Interviewer: The starting design is this nanobody: QVQLVESGGGSVQAGGSLRLSCAASGTFSKFYGVGWFRQAPGKEREGVAALSLVDGATYYADSVKGRFTVSLDNAKNTVYLQMNSLKPEDTALYYCAANRDYLEDPLSPSEYSYWGQGTQVTVSA

Its target is transcription elongation factor GreA from Candidatus Jorgensenbacteria, possibly a single domain of it: MGAETGQRKISLGDTVKIKFENGEIKSYTVVSSDKTDPGNGFISDMCPIGRAVIGATAGEKKKYTIHGKETGLEIVEIFKK

Computed backbone of the complex, before any changes:
């Protein structure tokens, strides 16, 4: 179920499982800036990872920049909530 | 109000090791990152090591790579700086710092809003 159907796009409140370029897999719940808890995986839709994943679907590869370097992630799975 | 308190500083001979600790009165999970900074007399404060709380990435100044390691112990809510192979030029007041907003450059002191009081590290030749 992908973004093309309009049903499986990442939006606020969703949890996303991400695979980083180094192969590590982590899960994040995307929240509004007033509800962030980054160390427990609650990240803002305004931070680089959050911006990269909002509106994306499973299987998409996205890029983001940190410390002046561009890097990538792959959306492995989306848990709507 | 979150307070950061450094400990573990002291005097050591060149080649020695020290481990600095940074404890927070609140939880570190609310921060995007935590960094260690140092300031020697007559010099500007400089970034030493930093840890991203989003993805666990670590950042080091070139002068300390391979010698210093930053880590987080979630159970103790404490960030550590393990300093090995210390040199006289590592002598400085060391600060722990944290920030609640995204950090573009984790080693830049200007991006951090929460600071500890510092702990002195002195390395004699």
């Amino acid at each position: 179920m992908g973004a093309e159907t309009g049903q499986r796009k990442i939006s606020l409140g969703d949890t996303v499982k991400i695979k980083f370029e180094n192969g590590e897999i982590k899960s994040y719940t995307v929240v509004s800036s007033d509800k962030t808890d980054p160390g427990n995986g609650f990240i803002s839709d305004m931070c680089p990872i959050g911006r990269a994943v909002i509106g994306a679907t499973a299987g998409e590869k996205k890029k983001y920049t940190i410390h002046g370097k561009e890097t990538g992630l792959e959306i492995v799975e989306i848990f709507k909530k | 109000q979150v307070q950061l308190v450094e400990s573990g500083g002291g005097s050591v001979q060149a080649g020695g090791s020290l481990r600095l600790s940074c404890a927070a009165s609140g939880t570190f999970s609310k921060f995007y990152g935590v960094g260690w900074f140092r300031q020697a007399p007559g010099k500007e404060r400089e970034g030493v090591a930093a840890l991203s709380l989003v993805d666990g990435a670590t950042y080091y100044a070139d002068s300390v790579k391979g010698r210093f390691t930053v880590s987080l112990d979630n159970a103790k809510n404490t960030v550590y700086l393990q300093m090995n192979s210390l040199k006289p030029e590592d002598t400085a007041l060391y600060y722990c710092a944290a920030n609640r907003d995204y950090l573009e450059d984790p080693l830049s002191p200007s991006e951090y809003s929460y600071w500890g009081q510092g702990t002195q590290v002195t390395v004699s030749a």

How does the nanobody sit?

Designer: All three CDR loops touch GreA. Numbering each chain sequentially, S29 and K30 of CDR1 meet target D37, while binder Y32 rests on target P38 and C47. V54 of CDR2 lies against target Y28, and Y102 of CDR3 against target P48. Binder Y59, E104, D105 and P106 gather around target H67. Every structure and outcome here is a prediction model's reading of the interface, not a laboratory measurement.

Interviewer: With that design as the template, what does S29→R/F31→L/Y32→T/Y59→F do?

Designer: The modelled interaction gets weaker, and no reliable pose emerges. In the template, little S29 hydrogen-bonds to target D37 and sits against G39, where arginine may not fit. With four mutations together, though, the cause stays open.

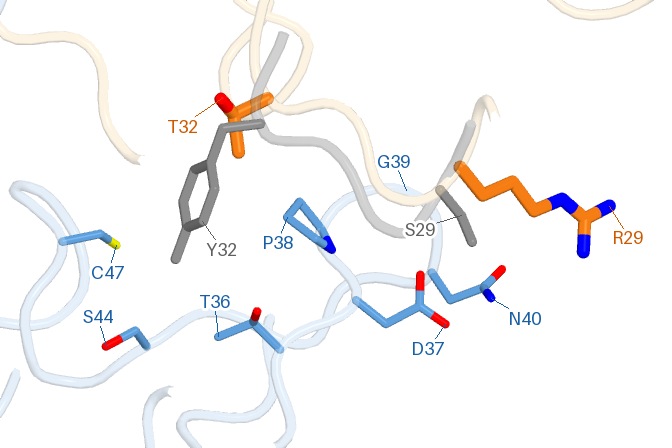
S29→R and Y32→T near target D37, P38, G39 and C47, with old side chains gray, new ones orange and target residues blue. The close-ups each come from a single predicted structure, whose polar contacts are dashed; the text counts only contacts that most of the models share.

Interviewer: And F31→K/Y102→H?

Designer: This also weakens the modelled interaction, leaving the placement uncertain. F31 only grazes target P38 and G39, while Y102 leans on P48. Either the added charge or the smaller, more polar ring could be responsible.

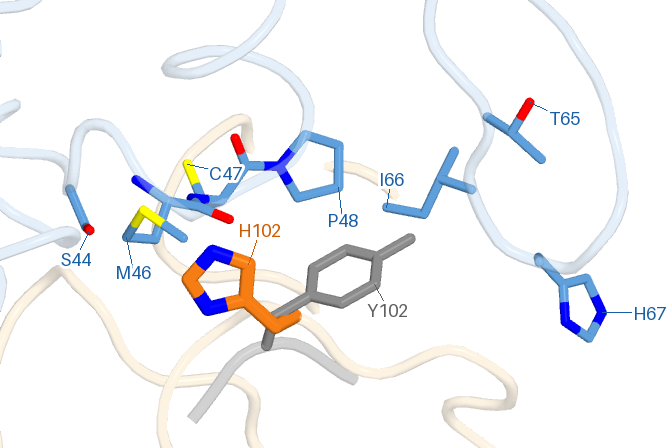
Y102→H, laid onto the template's pose, near target P48, I66 and H67.

Interviewer: What about Y32→E/D55→N?

Designer: The modelled interaction is weaker, with no dependable pose. Glutamate puts a charge where a ring covers target P38 and C47, plausibly a poor match for that nonpolar patch. D55 in CDR2, which only brushes the target around K26, loses its charge too.

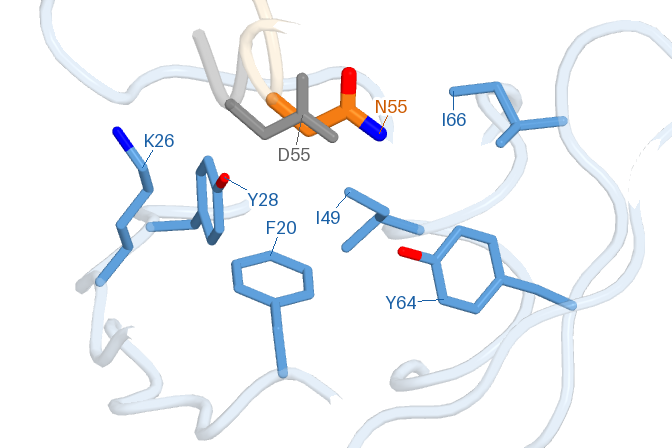
D55→N beside target F20, K26, Y28 and Y64.

Interviewer: How does P106→D fare?

Designer: The modelled interaction holds about steady. Proline's packing against target H67 gives way to a hydrogen bond from aspartate, apparently an even trade. The template keeps proline.

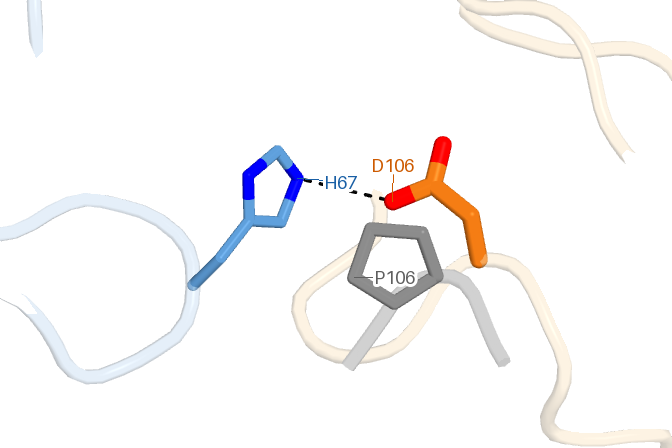
P106→D beside target H67.

Interviewer: What happens with L53→Y/D105→N?

Designer: The modelled interaction weakens, and the new contacts cannot be trusted. L53 in CDR2 skims target P38 and G39, where tyrosine might be too bulky. D105 hydrogen-bonds to target H67, which neutral asparagine might do less well.

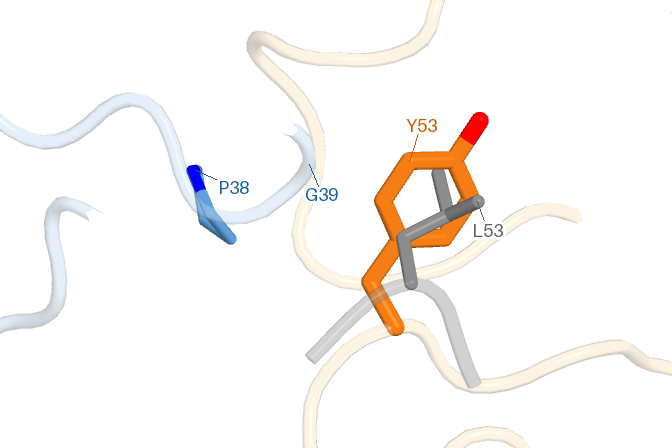
L53→Y near target P38 and G39.

Interviewer: And K30→F/Y59→H?

Designer: That gives a weaker modelled interaction and no settled pose. Phenylalanine cannot replace K30's salt bridge to target D37, and histidine alters the ring lying against target H67. Either could matter.

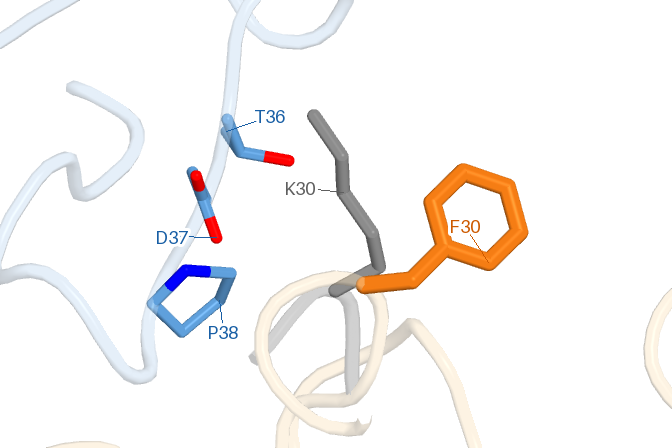
K30→F, laid onto the template's pose, near target T36, D37 and P38.

Interviewer: What does Y32→F do alone?

Designer: It makes the modelled interaction weaker. The ring that covers target P38 and C47 is still available, yet the pose becomes uncertain. Only the hydroxyl is missing, so it seems to matter, though the starting contacts don't show why.

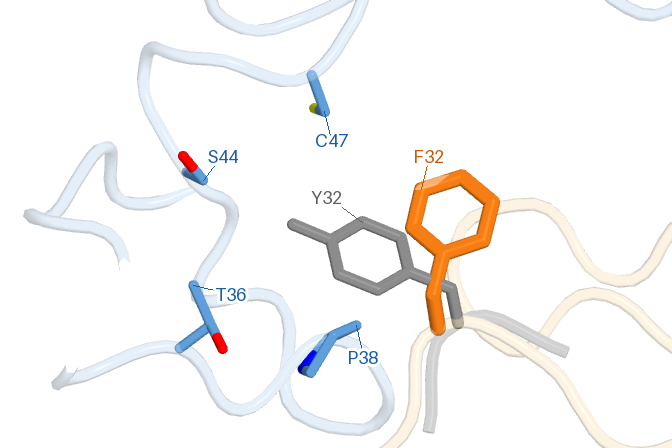
Y32→F among target P38, S44 and C47.

Interviewer: And Y32→T?

Designer: Again the modelled interaction weakens, without a clear pose. Threonine has a hydroxyl, but is probably too short to cover target P38 and C47. Together, these two designs suggest that the position needs both tyrosine's ring and its polar tip.

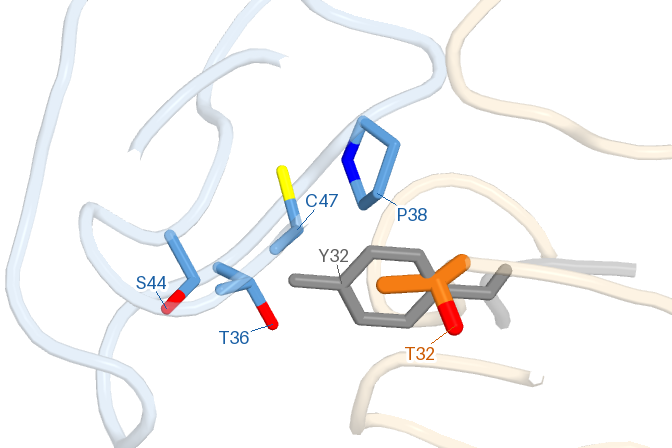
Y32→T among target P38, S44 and C47.

Interviewer: What comes of K30→R/V54→N?

Designer: A weaker modelled interaction, with the placement in doubt. Arginine keeps the positive charge that pairs with target D37, though in a different shape. Asparagine puts a polar amide where valine meets target Y28, a plausible cost that this pair cannot isolate.

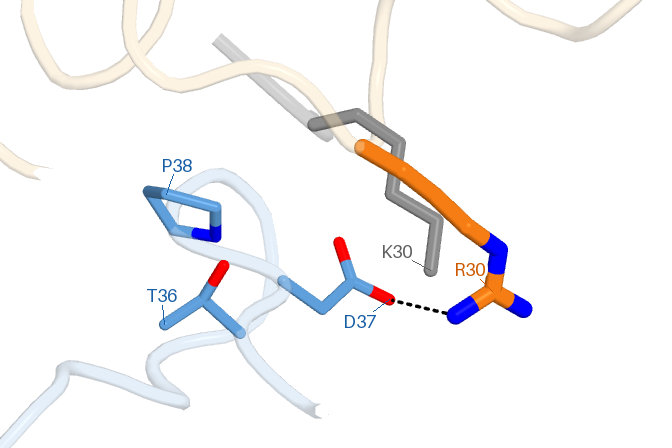
K30→R near target T36, D37 and P38.

Interviewer: How about V54→I/Y59→F?

Designer: The modelled interaction gets stronger, and this design becomes the template. I54 keeps the backbone hydrogen bond to target Y28 and now reaches P38, I43 and I49, so its extra carbon may fill that hydrophobic patch better. F59 still lies against target H67. Binder Y102 gains packing and a hydrogen bond with H67, while E104 loses its backbone bond there. Neither mutation can take sole credit.

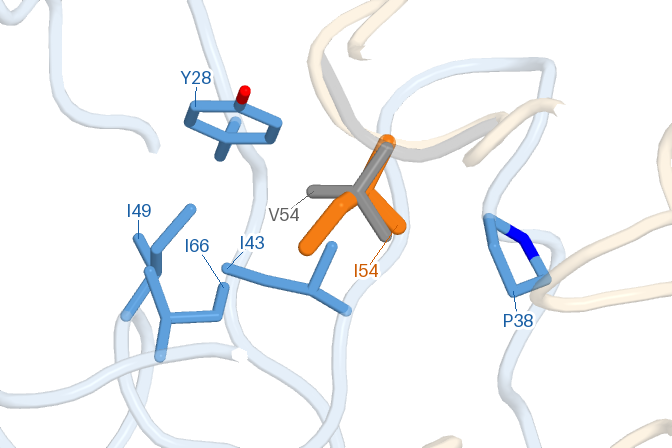
V54→I among target Y28, P38, I43 and I49.

Interviewer: From there, what does K30→I/L53→V/D55→N/F59→Y do?

Designer: The modelled interaction becomes much weaker, and no credible pose remains. Isoleucine cannot form the salt bridge to target D37, a likely cost. But two lightly touching CDR2 residues also change, and the ring against target H67 regains its hydroxyl.

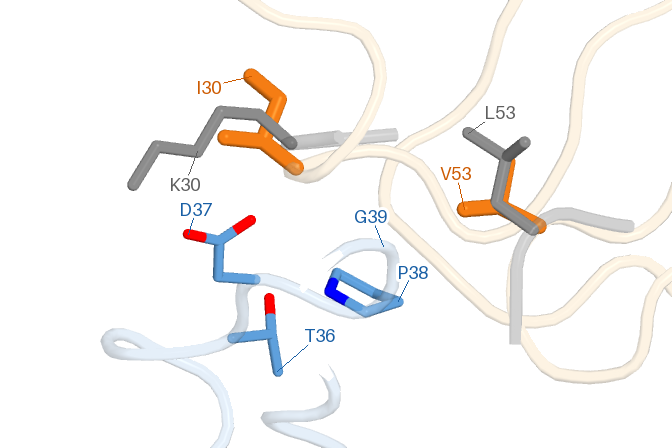
K30→I and L53→V near target D37, P38 and G39.

Interviewer: And G56→D?

Designer: It strengthens the modelled interaction and is carried into the template. Glycine at this CDR2 position has no consistent contact, whereas aspartate forms a salt bridge with target K26. That attraction apparently outweighs the like charge of target E24 nearby.

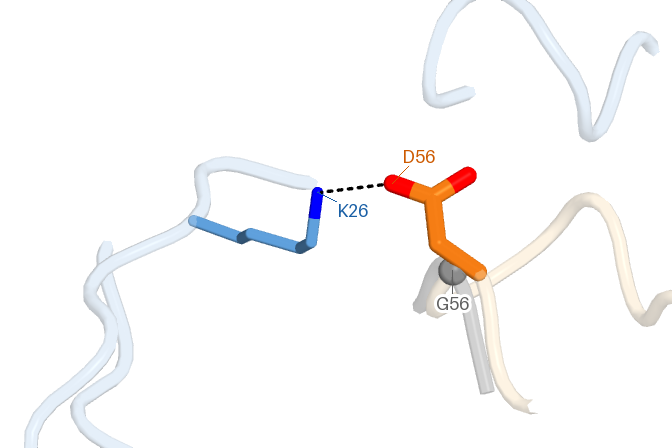
G56→D beside target K26.

Interviewer: What about Y102→A?

Designer: The modelled interaction weakens sharply. In the current template, Y102 spreads across target P48, I66 and H67 and hydrogen-bonds to the H67 backbone. Alanine touches only target C47, and the lost coverage probably explains the drop. Binder Y32, which contacts H67 in this template, shifts to target P38, S44 and C47.

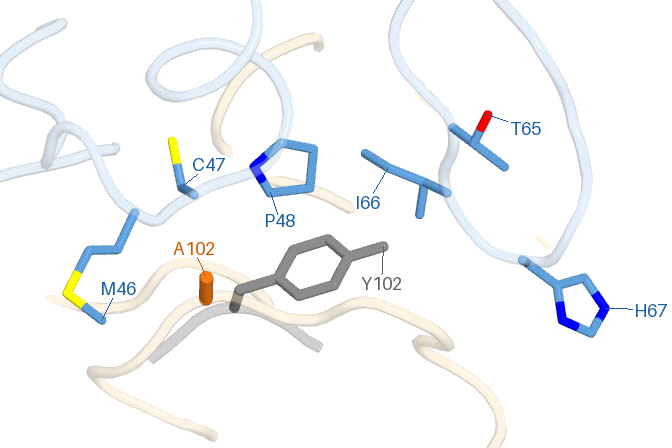
Y102→A near target C47, P48, I66 and H67.

Interviewer: How does S52→D/L53→F/I54→V/L103→F compare?

Designer: Its modelled interaction is weaker. D52 in CDR2 gains a hydrogen bond and packing with target H67, F103 in CDR3 adds packing there, and F53 stays peripheral. However, V54 no longer reaches target I49, binder Y32 leaves H67, and Y102 stops packing against it. New contacts around one residue may simply displace existing ones.

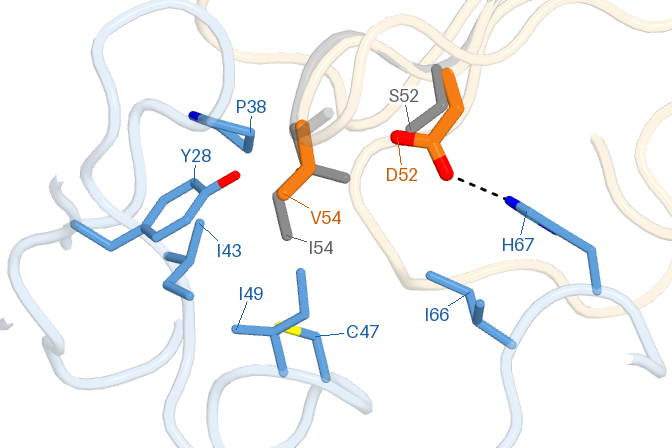
I54→V and S52→D near target Y28, I43, I49 and H67.

Interviewer: And S29→T/Y32→I/I54→V/Y102→R?

Designer: Here the modelled interaction is far weaker, with no trustworthy pose. Both tyrosines touching target H67 disappear, the side chain against target I49 shrinks, and the serine beside target G39 gains a branch. Their effects cannot be separated.

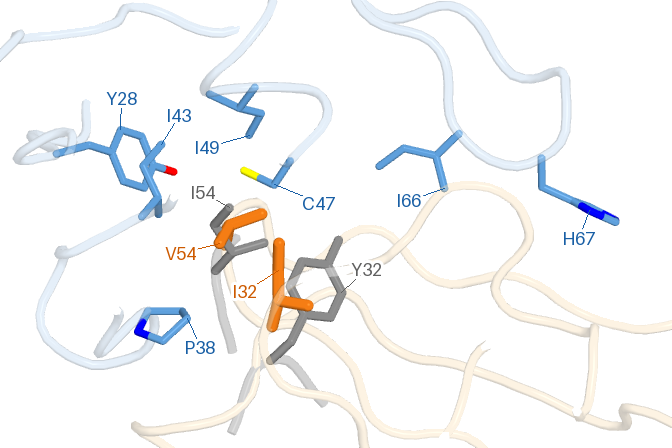
I54→V and Y32→I near target Y28, P38, I49 and H67.

Interviewer: What does F59→W/D101→N/Y102→A/L107→T give?

Designer: A stronger modelled interaction, so all four mutations enter the template. W59 sets a larger ring against target H67. Positions 101 and 107 in CDR3 make no lasting contact before or after, and A102 now makes none either. Binder Y32 moves from H67 to pack against target P38 and hydrogen-bond with S44, while I54 loses touch with target I43.

Y102→A is very costly alone, so the other mutations apparently compensate. Tryptophan is a candidate, as is a reshaped CDR3, but the contacts don't settle it.

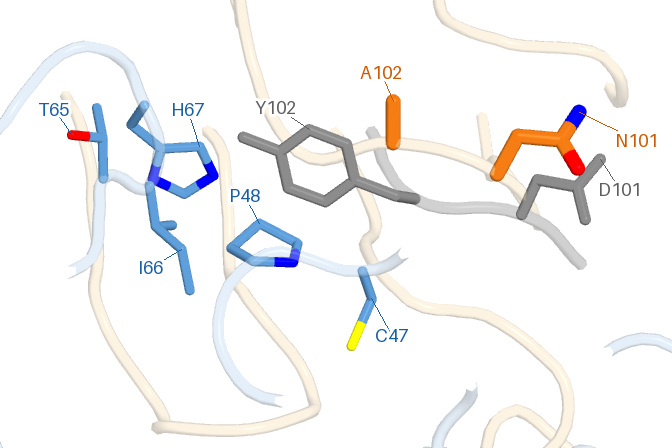
Y102→A and D101→N near target P48, I66 and H67.

Interviewer: And S29→R/S52→D/W59→Y/E104→W?

Designer: The modelled interaction gets much weaker, and the pose is unresolved. In the template, E104 forms a salt bridge with target R51, which tryptophan cannot make. Arginine may crowd target G39, aspartate brings charge where S52 meets target I66, and the ring on target H67 shrinks. Any of these could contribute.

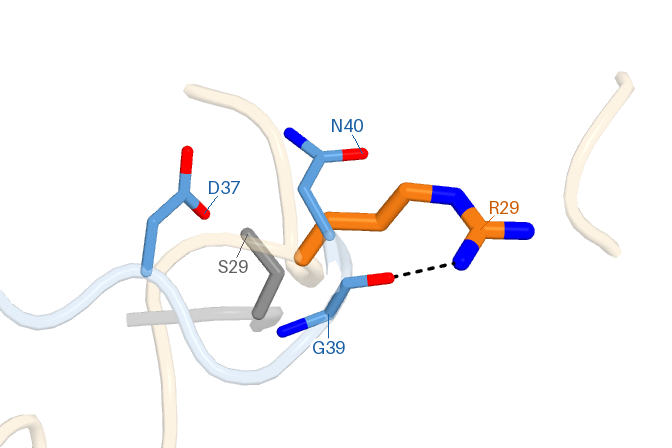
S29→R near target D37, G39 and N40.

Interviewer: Which design comes out best overall?

Designer: The one carrying V54→I/G56→D/Y59→W/D101→N/Y102→A/L107→T. Its modelled interaction is far stronger than the starting design's, and its interface is predicted with confidence.

Its sequence is: QVQLVESGGGSVQAGGSLRLSCAASGTFSKFYGVGWFRQAPGKEREGVAALSLIDDATWYADSVKGRFTVSLDNAKNTVYLQMNSLKPEDTALYYCAANRNALEDPTSPSEYSYWGQGTQVTVSA

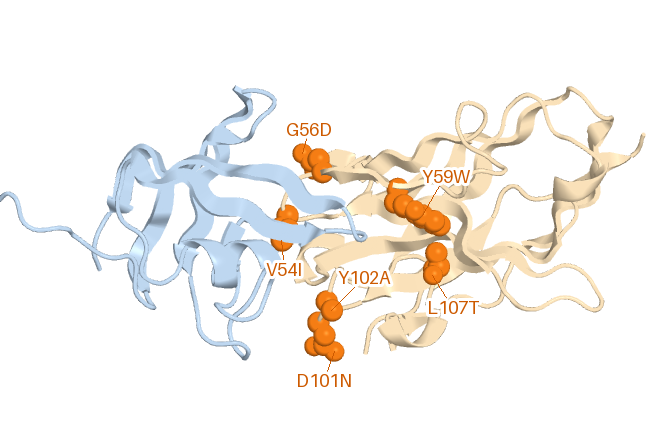
The whole final complex, with the target pale blue, the binder pale orange and side chains that differ from the start as orange spheres.

Interviewer: So what does this target want from a binder?

Designer: In CDR1, the predictions favor keeping small, polar S29 against target D37 and G39, and K30 beside D37, although both are only ever changed alongside other positions. The case for Y32 is more direct, since phenylalanine and threonine each fall short. It ends up covering target P38, I43 and C47 while hydrogen-bonding to S44.

In CDR2, they favor hydrophobic isoleucine at 54, against target P38, I49 and I66 with a backbone bond to Y28. Aspartate at 55 hydrogen-bonds to target Y64, aspartate at 56 pairs with target K26, and an aromatic ring at 59 covers target H67.

In CDR3, L103 and E104 make backbone bonds to target H67 and G68, and E104's acid meets target R51. Position 106 accepts proline or aspartate in the starting design.

The predictions argue against replacing Y32 or trimming Y102 on its own. More tentatively, they discourage bulk at 29, a hydrophobic residue at 30, a smaller or polar one at 54, and losing the negative charge at 55 or 104.